# Designing a minibinder against Cmr5

The target, CRISPR type III-B/RAMP module-associated protein Cmr5 from Cyanobacteriota: MTTLDTRTIITPVYEALSGLRNQYNKNNTRLKEQKNQAVELYTYLATWGMMRLKAEEKALSQDGKKDVVKKYFQCLAQITSKPNLAQDSGLDTLKTLSSDEYLGLTGLGLAIAQEFGFWATAIYADITGDD

The starting design, an 86-residue minibinder: MKKLSKEELMKRLEEAAKEYGKEFGDKEEFAELVEFIKKNPNLAIKLYDFAEEHFKKEFGLTEEQVLQRAVDFAFLEYLKAKEKKQ

Here is the predicted structure of the unmutated complex.
């Protein structure tokens, strides 16, 4: 797996977050939810794991948080060339991986989540907890 | 700093699997995962050592987070043991 090159990760992540920001430009509540999820994504993944995060894609009640989780798995699917990871069946795909495959995917997933947090700080810099 | 004994590590892994199941999935399935860990201590410890080696240093995960990452692998092994292999 050649996915440890940070340039390979940065572009999909930056494009995903910039796209969300542009798509929901006038919806401050949704943008705030997006920022919060993106900034906390690494810690969530480290604490609960990728299978739990994929389940949250459907389970989260806040639309902006769902936006970010969906983009996360889209980026993961793109970087790994595994389109199933971005689909509803992605949880089943994760459950069928070997331990070695899951290890590699989790490591890449943590690296991608780090970029989400970093770029969210920049892209959403003007979005604050106060209105 | 101090290495946990095998017995202490197993207790911690069992507790982590219970916590994992509280937030995710079928209650009965995760009870079976806990039993799987109890019945396969050498595998469980190997998976913890594997998770520690690959995640603690590189990503700065806490011991509790490493335990949870080890439970991911234990769950995958449980699922494989539950179904026939190809």
């Amino acid at each position: 797996m050649t996915t440890l090159d940070t340039r390979t990760i940065i572009t999909p992540v930056y494009e995903a977050l910039s796209g969300l920001r542009n798509q929901y430009n006038k919806n401050n509540t949704r943008l705030k939810e997006q920022k919060n999820q993106a900034v906390e994504l690494y810690t969530y993944l480290a604490t609960w794991g990728m299978m739990r995060l994929k389940a949250e894609e459907k389970a989260l009640s806040q639309d902006g948080k769902k936006d970010v989780v969906k983009k996360y798995f889209q980026c993961l699917a793109q970087i790994t060339s595994k389109p199933n990871l971005a689909q509803d069946s992605g949880l089943d795909t994760l459950k069928t991986l070997s331990s070695d495959e899951y290890l590699g995917l989790t490591g890449l997933g943590l690296a991608i989540a780090q970029e989400f947090g970093f770029w969210a700080t920049a892209i959403y810099a003007d979005i604050t907890g106060d209105d | 700093m101090k290495k946990l004994s095998k017995e202490e590590l197993m207790k911690r892994l069992e507790e982590a699997a219970k916590e994992y199941g509280k937030e995710f999935g079928d209650k009965e399935e995760f009870a079976e995962l806990v039993e799987f860990i109890k019945k396969n201590p050498n595998l469980a410890i190997k998976l913890y050592d594997f998770a520690e080696e690959h995640f603690k240093k590189e990503f700065g995960l806490t011991e509790e987070q490493v335990l949870q990452r080890a439970v991911d692998f234990a769950f995958l092994e449980y699922l494989k043991a539950k179904e026939k292999k190809q």

The site was mostly helical. Binder helix 3 and the following loop covered the target's Leu103, Thr106, Leu110 and Tyr42. Helix 4 ran from the target's Ala46 past Met51 and Tyr102 to Lys95, while helix 1 reached Trp48 and Arg52. All structures and binding effects here were computed, not measured. Each variant carried binder mutations made on the current lead, the best design up to that point.

## The rim and the hydrophobic patch

Predicted affinity was essentially unchanged after mutating glutamate 23 to aspartate and glutamate 77 to asparagine. Position 23 had only grazed the target's Trp48 and Arg52, and still grazed Arg52. Asn77 lost the hydrogen bond to target Ser99, which appeared dispensable. Neither mutation was kept.

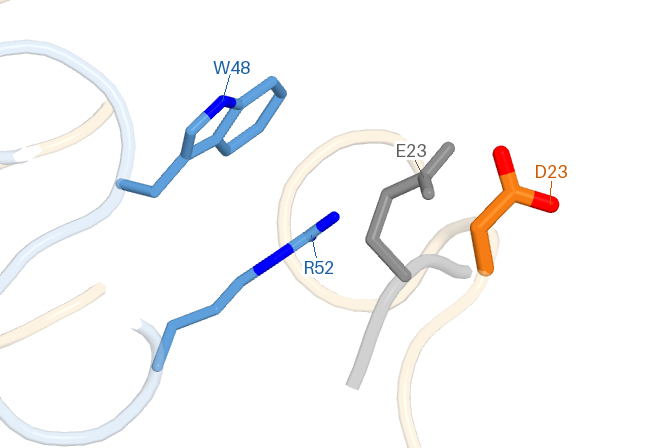
Glutamate 23 to aspartate beside Trp48 and Arg52, with the old side chain gray, the new one orange and target residues blue. Only one of the repeated predictions is pictured each time, with dashes for its possible hydrogen bonds; the discussion ignores those that don't recur across predictions.

The variant with phenylalanine 50 to lysine and leucine 61 to arginine was expected to bind far less avidly than the current lead. The original residues had rested on the target's Leu103 and Ala46, respectively, and no reliable complex emerged without them. Charges probably suited those nonpolar surfaces poorly.

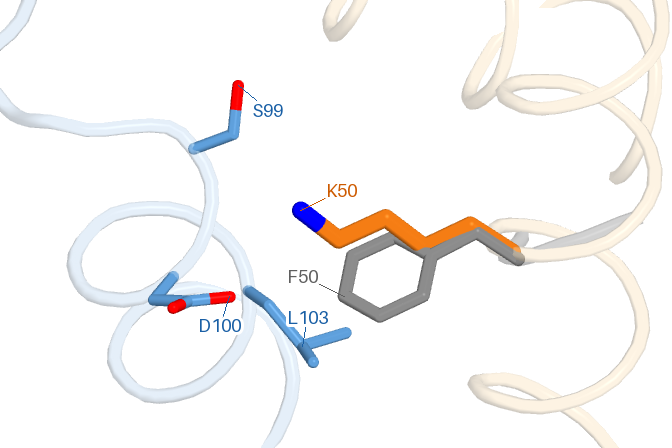
Phenylalanine 50 to lysine, laid onto the earlier pose, near target Ser99, Asp100 and Leu103.

For aspartate 72 to asparagine with phenylalanine 75 to isoleucine, the computed verdict was a severely impaired binder. Asp72 had lain against target Tyr102 and Phe75 against Met51. The variant could not be placed with confidence, and losing either the charge or the ring could have been responsible.

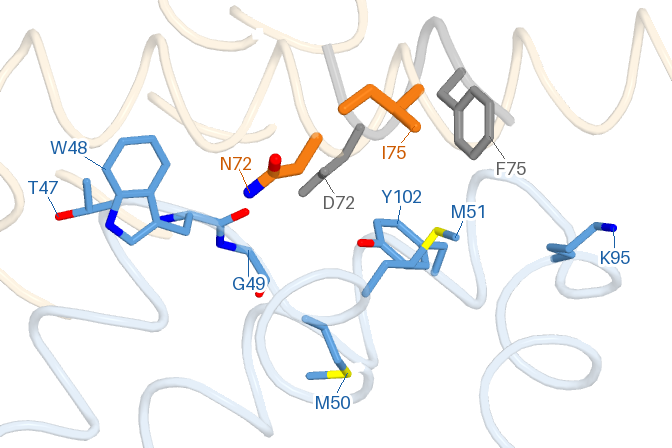
Aspartate 72 to asparagine and phenylalanine 75 to isoleucine, with target Met51, Lys95 and Tyr102.

After phenylalanine 59 to isoleucine and glutamine 65 to phenylalanine, modelled affinity fell sharply. Phe59 had covered the target's Tyr42, Gly107 and Leu110, and Gln65 had hydrogen-bonded to Thr47. Isoleucine plausibly covered less, and phenylalanine could not replace that bond, though the pose was too uncertain to tell.

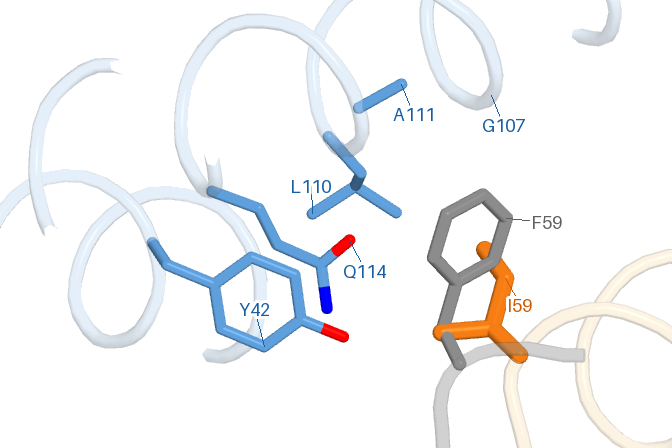
Phenylalanine 59 to isoleucine among target Tyr42, Gly107 and Leu110.

Combining phenylalanine 55 to arginine with glutamate 77 to leucine was predicted to weaken binding greatly. Phe55 had sat on the target's Leu103, Thr106 and Leu110, and no dependable pose remained. Since Glu77's hydrogen bond had seemed dispensable, a charge on this hydrophobic patch was the likelier cause.

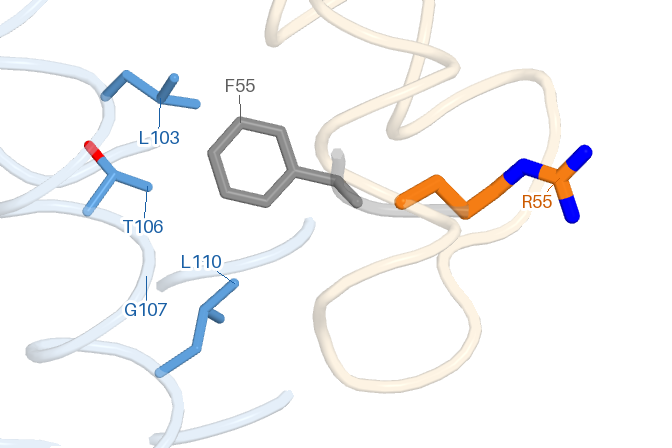
Phenylalanine 55 to arginine, laid onto the earlier pose, against target Leu103, Thr106 and Leu110.

## The target's Ala46 to Arg52 stretch

Glutamine 68 to phenylalanine with aspartate 72 to glutamate was judged an improved binder in the model. Where glutamine had brushed target Thr47, Phe68 lay against Thr47 and Trp48. The longer Glu72 reached target Gly49 and Met51, and hydrogen-bonded to Tyr102 and the backbone of Met50 and Met51. Either mutation could have supplied the gain, and both entered the current lead.

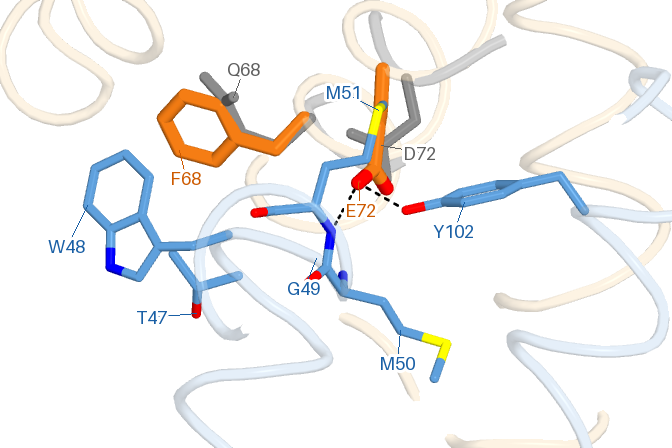
Aspartate 72 to glutamate and glutamine 68 to phenylalanine, with target Thr47 to Met51 and Tyr102.

Computed affinity held level with glutamate 19 to lysine. The lysine lost steady contact with target Trp48, but binder Tyr20 and Glu23 gained contacts with that residue, perhaps compensating. The mutation was not kept.

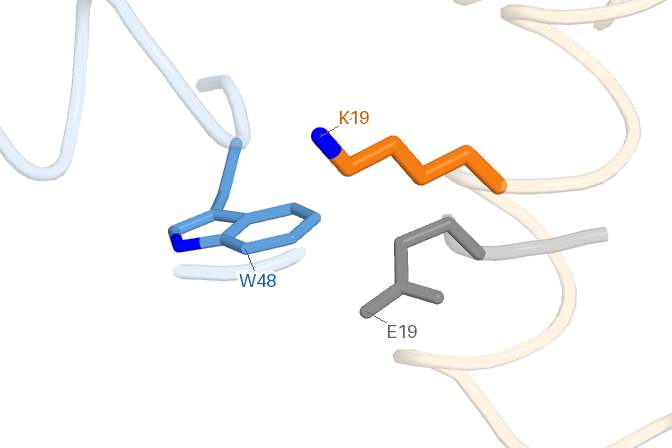
Glutamate 19 to lysine near target Trp48.

The variant with phenylalanine 68 to aspartate and glutamate 72 to tryptophan was expected to bind much more weakly. It had no credible pose. Aspartate removed the ring from the target's Thr47 and Trp48, while tryptophan, bulky and unable to accept hydrogen bonds as a carboxylate does, probably fitted poorly between Met51 and Tyr102.

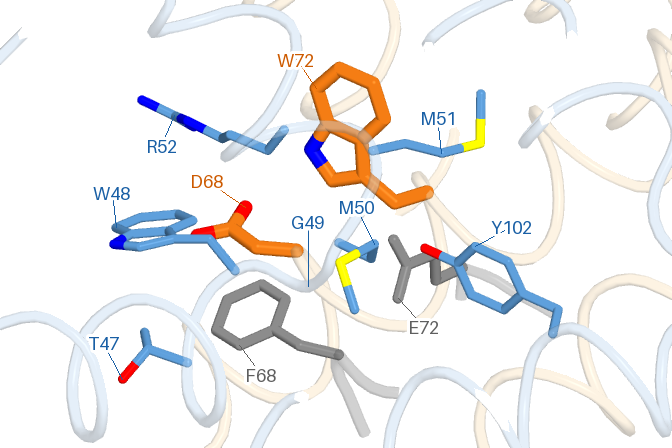
Glutamate 72 to tryptophan and phenylalanine 68 to aspartate, with target Thr47 to Arg52 and Tyr102.

Arginine 69 to phenylalanine, on its own, gave a badly impaired binder in the prediction. Arg69 had hydrogen-bonded to the target backbone at Ala46, Thr47 and Trp48. A phenyl ring cannot donate such bonds, and the loss of any confident placement suggested that they anchored the complex.

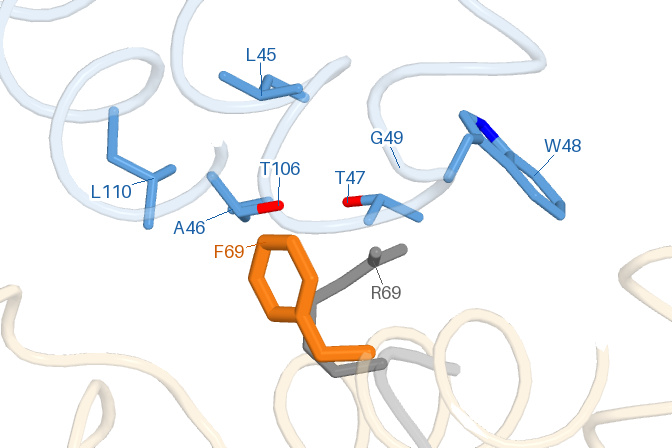
Arginine 69 to phenylalanine beside target Ala46, Thr47 and Trp48.

Phenylalanine 68 to tyrosine left predicted affinity about where it was. Both rings lay on the target's Thr47 and Trp48, and the hydroxyl added no hydrogen bond. Phenylalanine stayed.

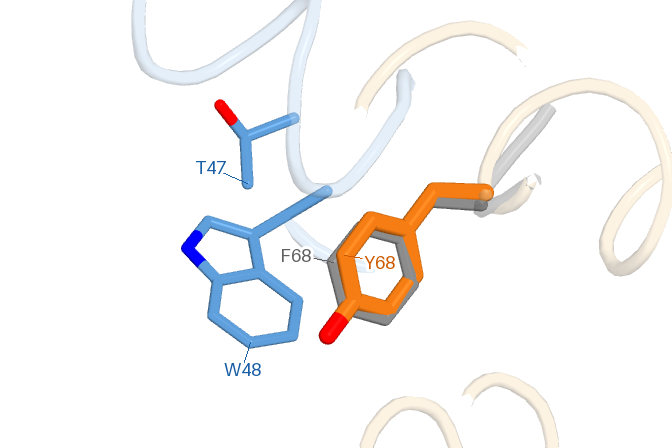
Phenylalanine 68 to tyrosine against target Thr47 and Trp48.

With tyrosine 20 to alanine and phenylalanine 68 to asparagine, the binder was modelled as far less avid. Ala20 gave up tyrosine's contacts with the target's Trp48 and Arg52, and Asn68 traded its packing for a hydrogen bond to the Thr47 backbone. Binder Glu19 and Arg69 also lost contacts with Trp48. Although Glu23 moved against it, uncovering that tryptophan was a plausible cost.

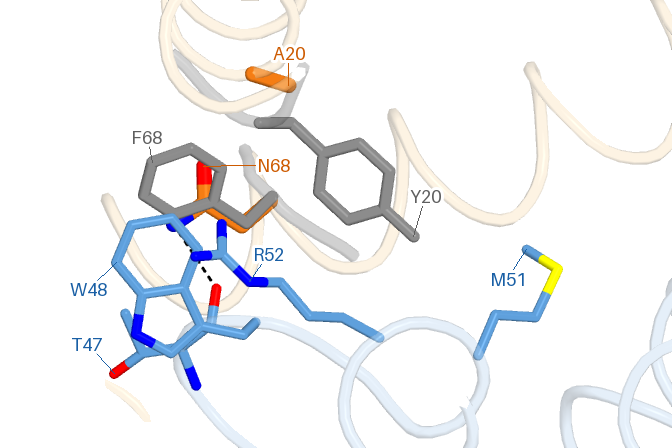
Phenylalanine 68 to asparagine and tyrosine 20 to alanine, with target Thr47, Trp48 and Arg52.

## Around the target's Tyr102 and Leu103

The computed verdict on phenylalanine 73 to leucine was an improved binder, and it became the current lead. Leucine kept target Leu103 and exchanged Tyr102 for Ser99, while binder Glu72 lost its bonds to the target backbone. A smaller side chain may have fitted more easily, but the contacts alone did not explain the gain.

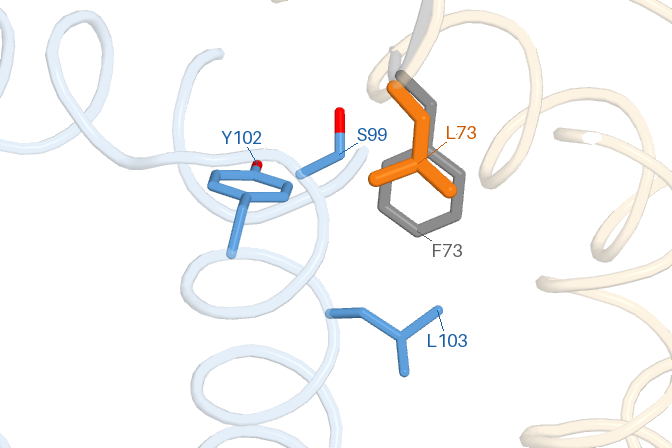
Phenylalanine 73 to leucine near target Ser99, Tyr102 and Leu103.

Predicted affinity barely moved with leucine 73 to isoleucine. Isoleucine added target Tyr102 to the Ser99 and Leu103 contacts, and binder Glu72 regained its bond to the Met50 backbone. Either aliphatic shape seemed to serve, and leucine was retained.

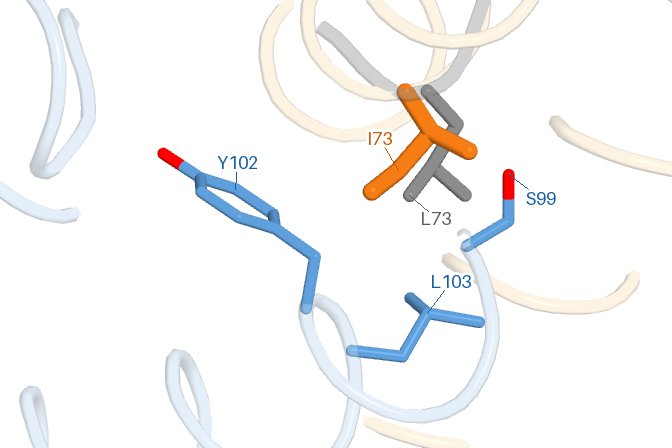
Leucine 73 to isoleucine near target Ser99, Tyr102 and Leu103.

The variant with phenylalanine 55 to leucine and phenylalanine 75 to tyrosine was expected to bind more avidly, and both were carried forward. Leu55 held target Leu103 but withdrew from Thr106 and Leu110, while binder Phe59 extended onto Ala111 and Gln114, perhaps using the freed space. Tyr75 added target Lys95 to its Met51 contact. The gain came despite a lost salt bridge between binder Glu23 and target Arg52, and could not be assigned to either mutation.

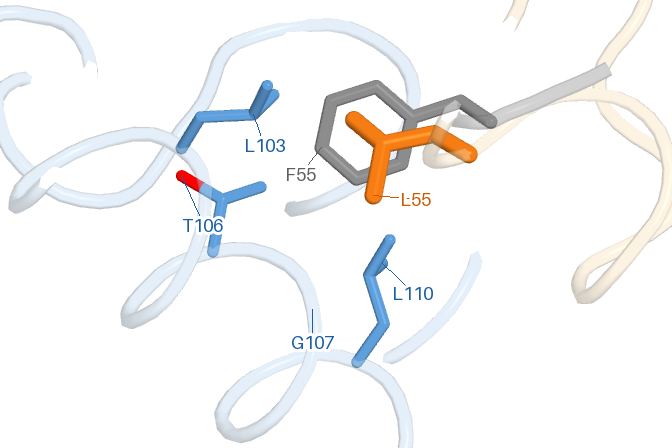
Phenylalanine 55 to leucine over target Leu103, Thr106 and Leu110.

Phenylalanine 24 to leucine with leucine 76 to alanine was rated a heavily impaired binder by the prediction. Phe24 had leaned on target Arg52, and Leu76 had nestled among Met51, Lys95 and Tyr102. Shrinking both probably left gaps, and no trustworthy pose was found.

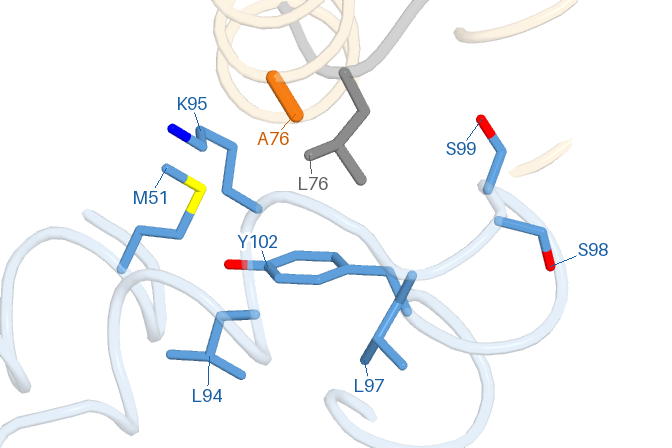
Leucine 76 to alanine among target Met51, Lys95 and Tyr102.

Modelled affinity rose with phenylalanine 50 to asparagine and phenylalanine 68 to isoleucine, and both joined the current lead. Asn50 only skimmed the target's Asp100 and Leu103, where the ring had packed, and Ile68 only skimmed Thr47 and Trp48. Binder Glu23 gained contacts with Trp48 and Arg52, while Glu72 lost Gly49 and Met50. These shifts did not clearly explain the result, but neither ring was essential.

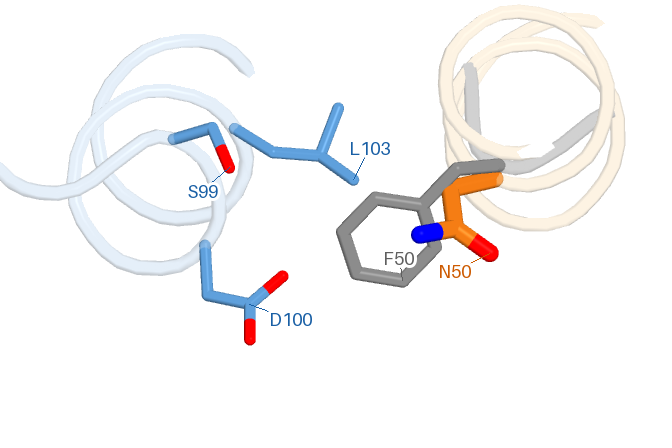
Phenylalanine 50 to asparagine beside target Ser99, Asp100 and Leu103.

## The two ends of the site

The variant with leucine 76 to tryptophan and lysine 80 to asparagine was predicted to bind far less avidly. Trp76 reached further, bonding to the target backbone at Leu94 and Leu97, but Asn80 lost lysine's bonds to the Thr96 and Leu97 backbone. Binder Phe24 and Glu72 also left target Met51, and Gln65 lost its bond to Thr47, suggesting that the larger ring wedged the surfaces apart.

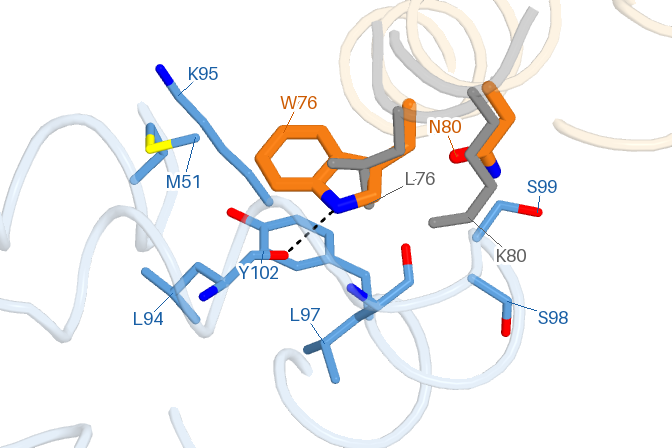
Leucine 76 to tryptophan and lysine 80 to asparagine, with target Met51, Leu94, Lys95 and Leu97.

For alanine 51 to leucine with phenylalanine 59 to asparagine, the computed verdict was a greatly impaired binder. Leu51 met target Leu103 more fully than alanine had. Asn59 kept its backbone bond to target Tyr42 but packed only against Leu110, abandoning Gly107, Ala111 and Gln114. Losing the ring seemed the likelier cause, though crowding by Leu51 remained possible.

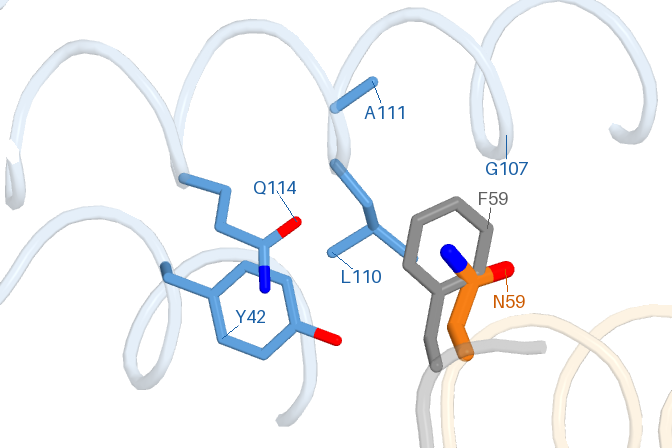
Phenylalanine 59 to asparagine among target Tyr42, Gly107, Leu110, Ala111 and Gln114.

## What the target wants

The best design carried Asn50, Leu55, Ile68, Glu72, Leu73 and Tyr75. It had a confidently modelled interface and was predicted to bind far better than the start.

Its sequence: MKKLSKEELMKRLEEAAKEYGKEFGDKEEFAELVEFIKKNPNLAIKLYDNAEEHLKKEFGLTEEQVLIRAVELAYLEYLKAKEKKQ

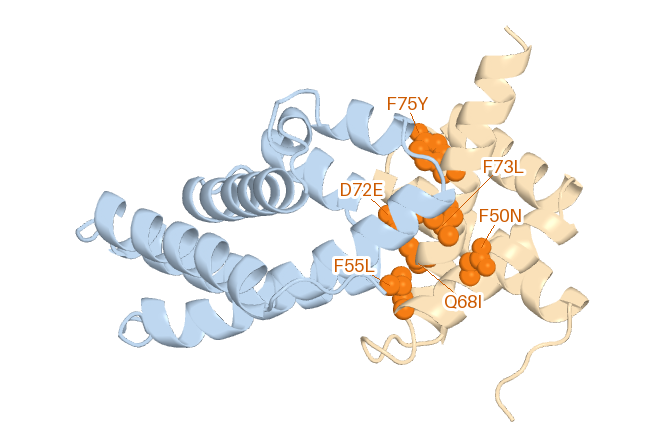
The final complex, with the target pale blue, the binder pale orange and side chains that differ from the start as orange spheres.

The predictions favored polar anchors in binder helix 4: Arg69 against the backbone of target Ala46 to Trp48, and Glu72 bonded to Tyr102. Gln65 to target Thr47 and Lys80 to the Thr96 and Leu97 backbone probably helped. They also favored medium aliphatic side chains at binder positions 55 and 73 over target Leu103, and at 76 between Met51 and Tyr102. Rings suited position 59, over the target's Tyr42 and Leu110, and positions 24 and 75 beside Met51, with Tyr75 also bonding to Lys95. Binder positions 19, 23 and 77 were more forgiving.

The predictions argued most directly against giving up Arg69. On the weaker evidence of paired mutations, they also disfavored positive charges at binder positions 50, 55 and 61, small polar residues at 59 and 68, tryptophan at 72 or 76, and alanine at 20 or 76.